The target is a Kre9/Knh1-like N-terminal domain-containing protein from Agaricales: MFNKIALVAAVLSPLVHALTLNTPASAVATEPLLVTWSTTPGDQPFSLELANSGSGEQIALANNVNPADESITVTLPNVSGGGFTLEAVNFGDNADVFATSAPFSISAPPS

The starting antibody Fv, with heavy (HC) and light (LC) chains each numbered sequentially: VH: EVQLQQSGAELVKAGASVKLSCPASGLDITKKNMHWVKQRPEQGLEWIGRIYAINGYTKFDPKFQGKATITADTSSNTAYLQLSSLTSEDTAVYYCARLRPLSSQYWGQGTTLTVSS VL: DIQMTQSSSSFSVSLGDRVTITCKATEDIGGFLAWYQQKPGSAPRLLISGASNLHTGVPSRFSGSGSGKDYTLSITSLQTEDVATYYCQQYKSLPYTFGGGTKLEIK

Folding the sequences together gives this model.
Amino acid sequence: MFNKIALVAAVLSPLVHALTLNTPASAVATEPLLVTWSTTPGDQPFSLELANSGSGEQIALANNVNPADESITVTLPNVSGGGFTLEAVNFGDNADVFATSAPFSISAPPS
Amino acid sequence: EVQLQQSGAELVKAGASVKLSCPASGLDITKKNMHWVKQRPEQGLEWIGRIYAINGYTKFDPKFQGKATITADTSSNTAYLQLSSLTSEDTAVYYCARLRPLSSQYWGQGTTLTVSS
Amino acid sequence: DIQMTQSSSSFSVSLGDRVTITCKATEDIGGFLAWYQQKPGSAPRLLISGASNLHTGVPSRFSGSGSGKDYTLSITSLQTEDVATYYCQQYKSLPYTFGGGTKLEIK
């Protein structure tokens, strides 16, 4: 699922350069999670956070992620429930979230 | 321009309570975590806790449970720290801060609290 | 709770020195480590996050490194304005915890 938008953008979207975080299909607390996204050249390095707008949780997952890698595997913290999102957060002075996944659930860790 | 303009210095008697304020400007605290940090003279920095302002959910360092209460008022864009049953160990500078783990941070100037006997 | 230890409480330093400040965590914090500078009468200033990522406006003579439990802050060619107390902080999990600080003094 890592098609380059550059092939499509040459035809469809010449002015849009955007990182898009994919929503995990399956997430289990304390286990590895493969995070994927799409990007274009010129997207900046970012921090990856796990957020929950209901609980206010903001948990660092990875620093200084290279958008060109289009994936990273992280170990999820010991949290579970619904309403979690992945956020790509500007690294530096700007406090902007510039990509957010759709909400997803994290299952309790295996016993 | 973001400013966390903390309330002024306090001199309070042992056994009393005090409520410190942290009005924010240039930053809407509503969907943000606001943090409080204690620093005693010749001591390090100690994280007290944080509040998610929109719903009042808090997390504390266990050392401050029972001592500290953190509240927020989104209509006045202000976070508060209340300290109860004050002792000389509570004499410190207290900072409010907007801390995001991997991005920009904003710190208030600190409020000096002196607890007198 | 994750405890953070800075082994030296102070260093006597000379202008132009290379200074290395160390910080050790009681468990693997995965590089979720920040360094702060604090001068008397001022709030802490974030220098580095993610163990090695310089915050905007921080001079390039500051650098950070480390992984797992062991981290360092380095200052090359020390300047007078670098005289301060330096704190490490883990942000892998709540409660956030700080090292005890390392004060630099000109000798």

Every structure and binding outcome here is a prediction, with no measurement behind it.

HC I54, in CDR-H2, makes no steady target contact. Can you order HC I54K without worrying about losing binding?

Result: No, predicted binding drops. The variant cannot be placed confidently on the target, so contacts offer no explanation. The starting design remains the incumbent.

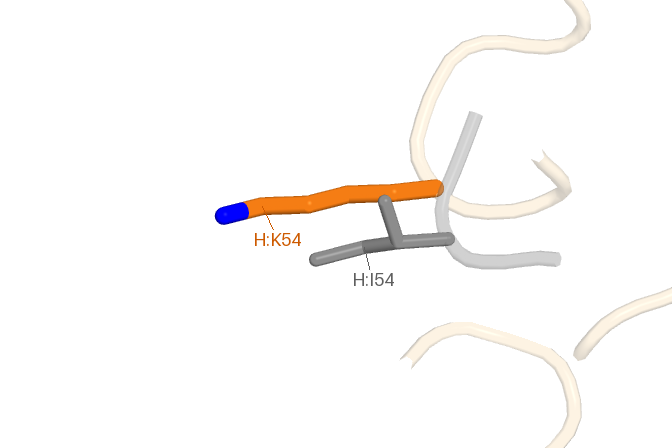
HC I54K, with the old side chain gray and the new one orange; target residues, blue in other close-ups, are too distant to draw. In every panel, a dashed line is a polar contact in that particular model; a bond that most other predictions lack is treated as absent in the text.

HC L102 in CDR-H3 rests on target S47, framework LC S49 grazes target F91, and LC H55 hydrogen-bonds to target D93. Should HC L102V with LC S49K/H55K go into affinity maturation?

Result: Yes, it seems to boost predicted binding, and this becomes the incumbent. HC V102 touches target S47, E49, A60 and V89. LC K49 lies against target F91 and hydrogen-bonds to the backbone of F91 and G92, while LC K55 only brushes target D93. A snugger valine and the lysine's longer reach may both help.

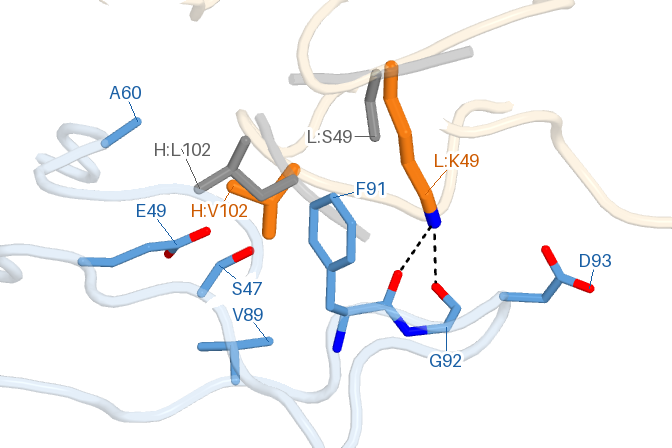
HC L102V and LC S49K near target S47, E49, A60, V89, F91 and G92.

HC N33 hydrogen-bonds to the target G56 backbone, HC V102 sits on the patch around target E49, and HC S103 skims target N90 and D93–A95. Does HC N33T/V102E/S103L retain, exceed or fall short of the incumbent's binding?

Result: It is predicted to fall far short, and is dropped. No reliable pose emerges. Glutamate beside the acidic target E49 could be repelled, though the other mutations may share the blame.

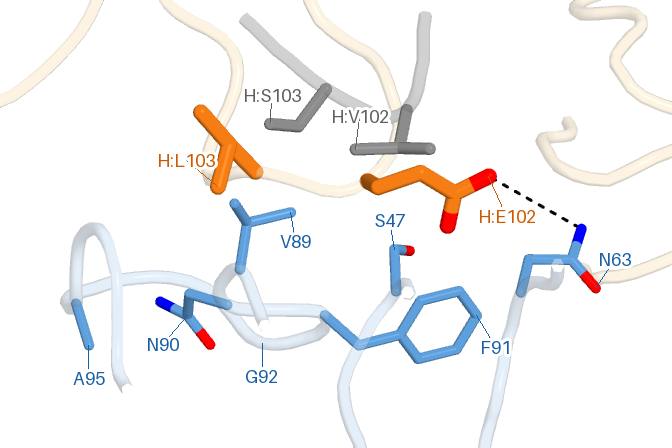
HC V102E/S103L near target S47, V89, F91 and A95.

At those same positions, does HC N33A/V102F/S103G hold onto the target as well as the incumbent?

Result: No, it is modelled to hold on less well. HC F102 spreads onto target A62 and N63, but HC A33 loses the bond to target G56 and HC G103 barely reaches target E49. Backbone bonds to target S53 and F91 also disappear, suggesting that the wider contact comes with a less favorable seating.

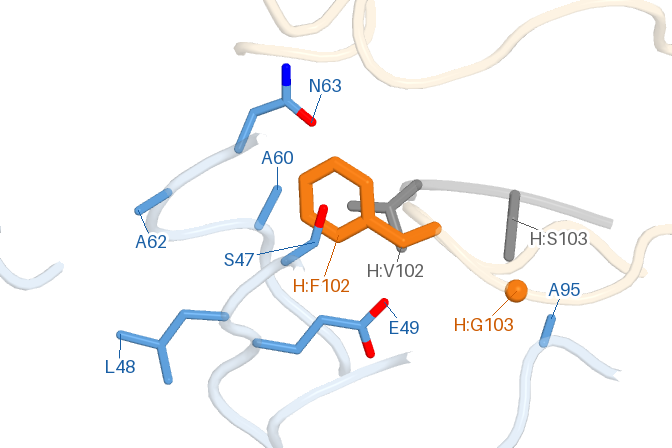
HC V102F/S103G near target S47, E49, A60, A62 and N63.

HC Y52 covers target S53, S55 and G56, HC I54 has no steady partner, and LC Y91 touches target A60 and hydrogen-bonds to N63. Does the antibody bind better with HC Y52W/I54K and LC Y91L?

Result: Yes, predicted binding is better, and all three are carried forward. HC W52 keeps tyrosine's contacts, including a bond to the target S53 backbone; its broader ring may suit these small residues. HC K54 and LC L91 touch only lightly, while LC G50 gains a bond to target N63 and LC K92 one to the target A60 backbone. HC I54K was unfavorable alone, so it may simply be tolerated here.

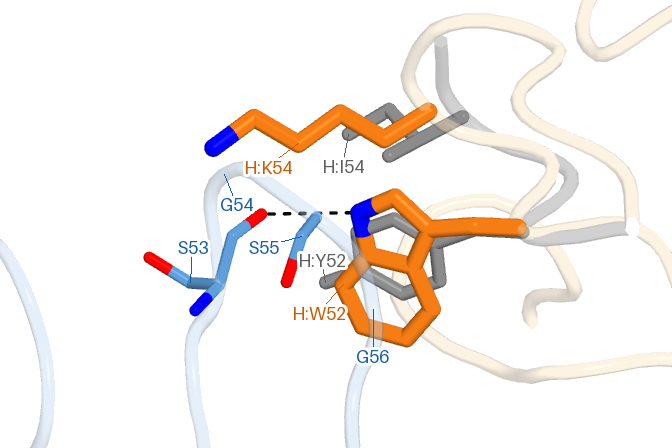
HC Y52W/I54K beside target S53–G56.

HC N55 hydrogen-bonds to the target G54 backbone, HC Y57 leans on target S55, and LC F32 spans target A60–N63. Is HC N55R/Y57H with LC F32S an improvement over the incumbent?

Result: No, it is a large predicted setback. HC H57 takes over the bond to target G54, with HC R55 resting alongside, but LC S32 scarcely reaches target A60 and N63. Losing the ring's broad nonpolar face is a likely cost.

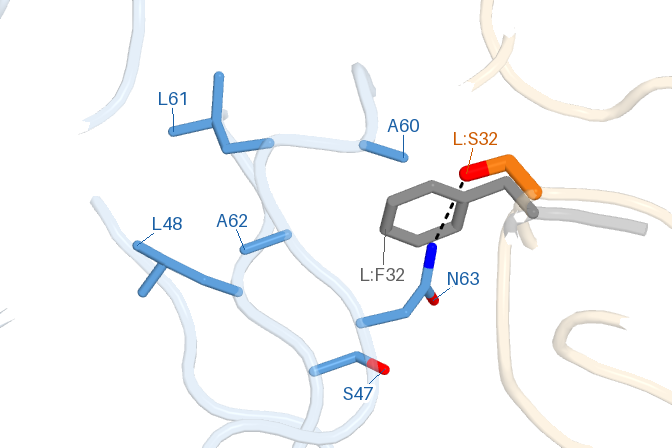
LC F32S opposite target A60–N63.

Beside LC F32 and its target A60–N63 stretch, LC G30 brushes target N63 and LC L91 brushes target A60. Can you order LC G30S/F32I/L91F without risking binding?

Result: No, binding is expected to drop. LC I32 covers only target A60 and N63, LC S30 adds little, and LC F91 finds no steady partner. Bonds to target N64 and A60 also go. Nonpolar character alone may not replace a flat ring at LC 32.

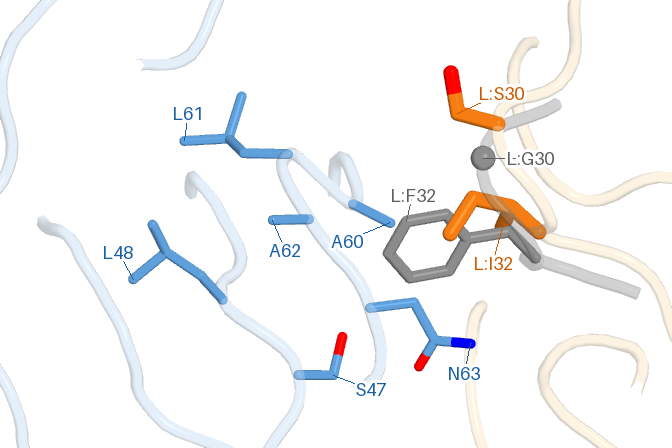
LC G30S/F32I near target A60–N63.

HC R50 grazes target S55–E57, HC R100 forms salt bridges with target E49 and E87, and LC F32 still covers target A60–N63. Should HC R50K/R100G with LC F32L go into affinity maturation?

Result: No, it seems to undermine predicted binding severely. HC G100 cannot pair with the glutamates, and LC L32 keeps only target A60. New bonds from HC K50 to the target S55 backbone and HC K32 to target E87 apparently cannot compensate.

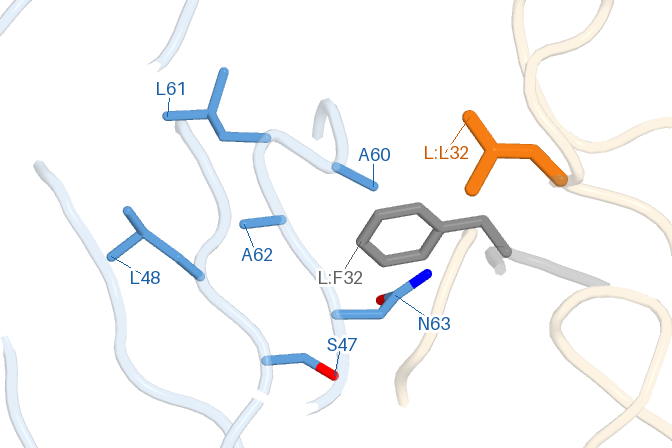
LC F32L opposite target A60–N63.

HC N33 hydrogen-bonds to target G56 and Q58, HC S104 to the target D93 backbone, and LC N53 to target N64 while touching F91. Does HC N33F/S104H with LC N53H match, beat or trail the incumbent?

Result: It trails far behind in predicted binding. LC H53 preserves its contacts, but HC F33 and H104 merely press against their former hydrogen-bond partners. These sites probably favor small polar groups over rings.

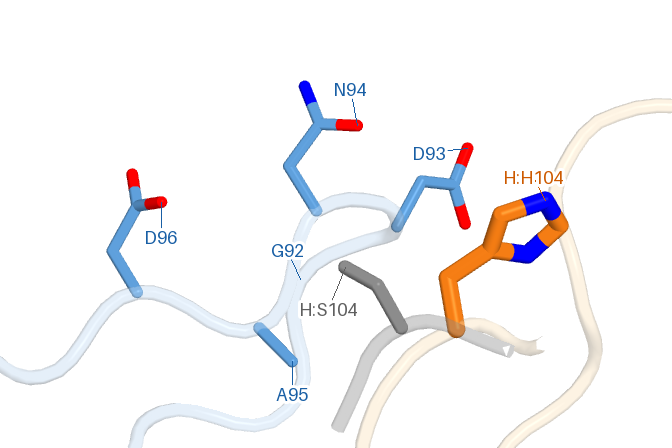
HC S104H beside target G92–D96.

HC S103 skims target V89, N90 and A95, LC G30 brushes target N63, and LC T56 hydrogen-bonds to target D93. Does HC S103F with LC G30H/T56R hold on as well as before?

Result: Yes, about as well in the model, and the incumbent stays. HC F103 settles on target V89 and A95, LC R56 forms a salt bridge with target D93, and LC H30 remains peripheral. Lost contacts with target E49 and F91 may cancel the gains.

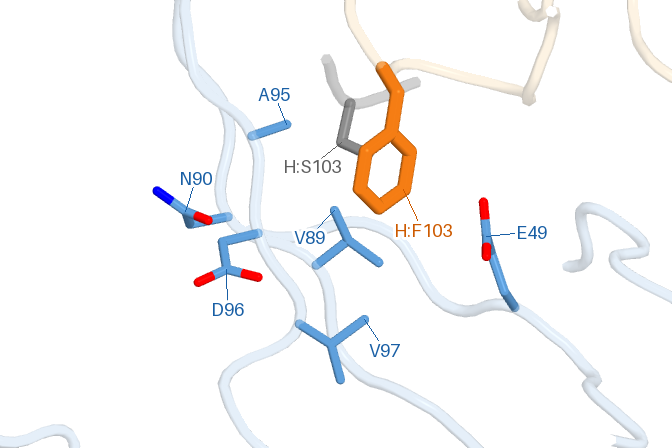
HC S103F near target V89, A95 and V97.

LC Y96, in CDR-L3, only just reaches target Q58. Does the antibody bind better with LC Y96V?

Result: No, predicted binding is worse. Valine has no steady target contact, and the bonds from LC N53 to target N64 and LC K92 to target A60 vanish. The tyrosine may brace the surrounding loops.

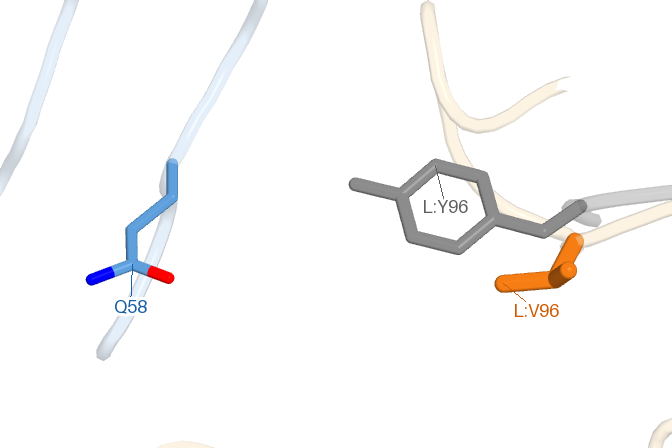
LC Y96V near target Q58.

HC S103 still lies lightly against target V89, N90 and A95. Is HC S103P an improvement over the incumbent?

Result: Yes, a predicted improvement, and it becomes the incumbent. Proline only grazes target A95, but HC R100 gains contact with target Q58. Because proline restricts the backbone, it may hold CDR-H3 in a useful shape.

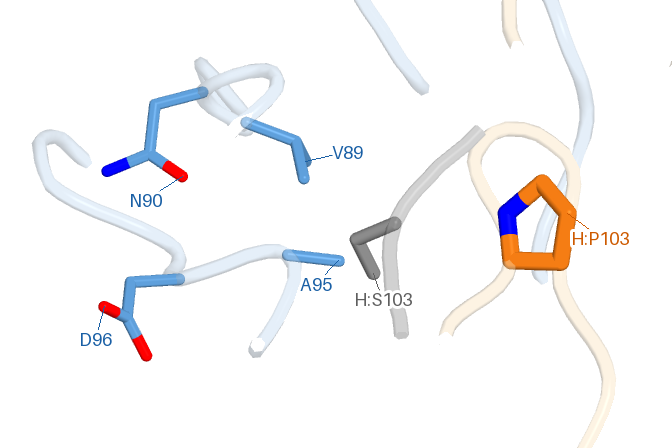
HC S103P near target V89, N90 and A95.

HC S104 now hydrogen-bonds to the backbone of target D93 and N94. Can you order HC S104N without fear of losing binding?

Result: No, predicted binding falls. Asparagine touches target D93 but bonds to the A95 backbone instead, and HC R100 and P101 come away from target Q58. The longer side chain seems to shift the loop.

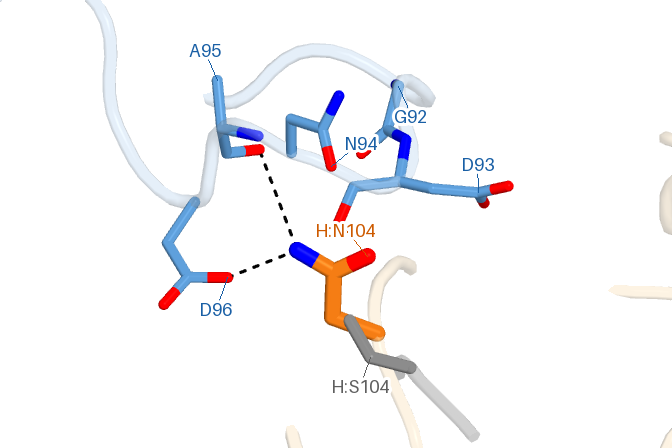
HC S104N beside target D93, N94 and A95.

HC W52 covers target S53, S55 and G56, HC S104 bonds to target D93 and N94, and LC K92 now only brushes target A60 and L61. Should HC W52Y/S104K with LC K92S enter affinity maturation?

Result: No, it appears to weaken predicted binding. HC Y52 keeps the same contacts and LC S92 grazes target A60, while HC K104 touches target N94 without serine's backbone bonds. That loss may outweigh a new salt bridge between LC K49 and target D93.

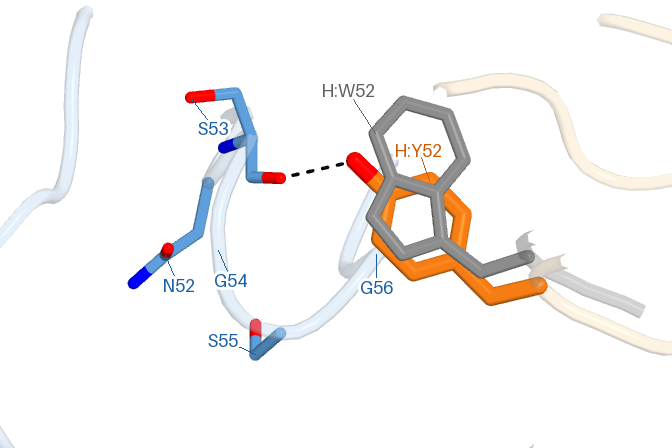
HC W52Y beside target S53, S55 and G56.

HC T58 has no steady partner, HC R100 pairs with target E49 and E87, and LC K49 grips target F91 and G92. Does HC T58I/R100L with LC K49S retain, exceed or fall short of the incumbent's binding?

Result: Predicted binding falls far short. HC L100 barely meets target Q58, and neither HC I58 nor LC S49 makes steady contact. Stripping out the salt bridges and backbone bonds together probably explains the drop.

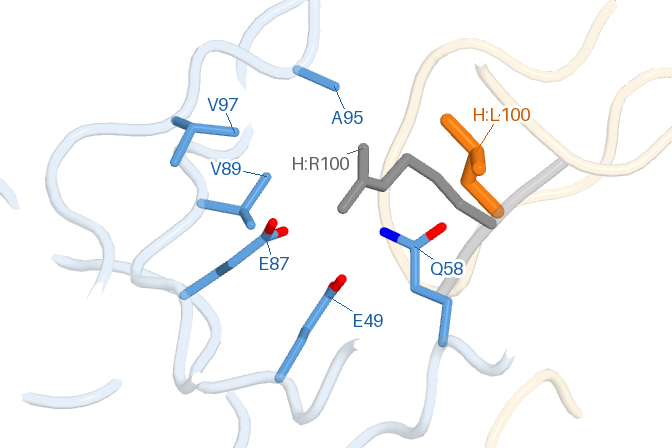
HC R100L near target E49, Q58 and E87.

LC G31 hydrogen-bonds through its backbone to target N63. Does LC G31P hold onto the target as well as before?

Result: No, it is predicted to hold on far less well. Proline touches target N63 without the bond, and HC R100 and P101 lose target Q58. With no amide hydrogen and little flexibility, proline probably cannot reproduce glycine's backbone arrangement.

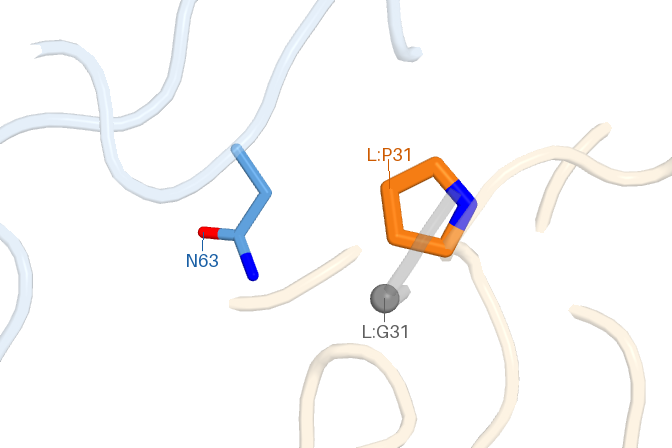
LC G31P beside target N63.

The best design carries HC Y52W/I54K/L102V/S103P and LC S49K/H55K/Y91L. It has a confidently modelled interface and far better predicted binding than the start: VH: EVQLQQSGAELVKAGASVKLSCPASGLDITKKNMHWVKQRPEQGLEWIGRIWAKNGYTKFDPKFQGKATITADTSSNTAYLQLSSLTSEDTAVYYCARLRPVPSQYWGQGTTLTVSS VL: DIQMTQSSSSFSVSLGDRVTITCKATEDIGGFLAWYQQKPGSAPRLLIKGASNLKTGVPSRFSGSGSGKDYTLSITSLQTEDVATYYCQQLKSLPYTFGGGTKLEIK

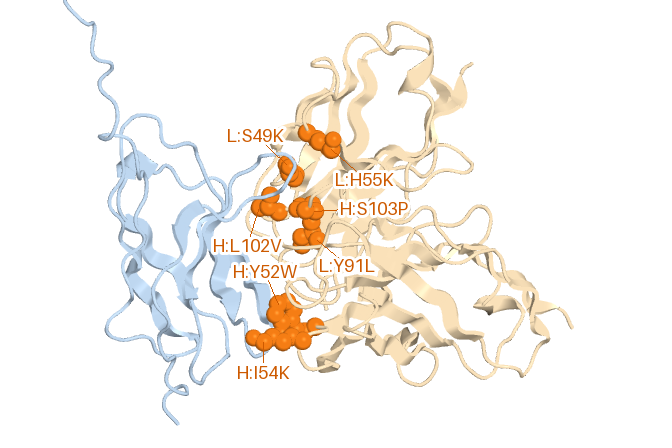
The final complex, with the target pale blue, the antibody pale orange and mutated side chains as orange spheres.

For this target, the predictions favor arginine at HC 100 against target E49 and E87, followed by compact valine and proline at HC 102 and 103. They favor aromatic faces at HC 52 over target S53–G56 and LC 32 over target A60–N63, with lysine at LC 49 reaching target F91 and G92. Small polar residues suit the exposed backbone: asparagine at HC 33 for target G56 and serine at HC 104 for target D93 and N94.

Single mutations argue against proline at LC 31, asparagine at HC 104 and valine at LC 96. Combined mutations suggest, less firmly, avoiding an uncharged HC 100, an acidic HC 102, a smaller LC 32, and bulk in place of backbone hydrogen bonds.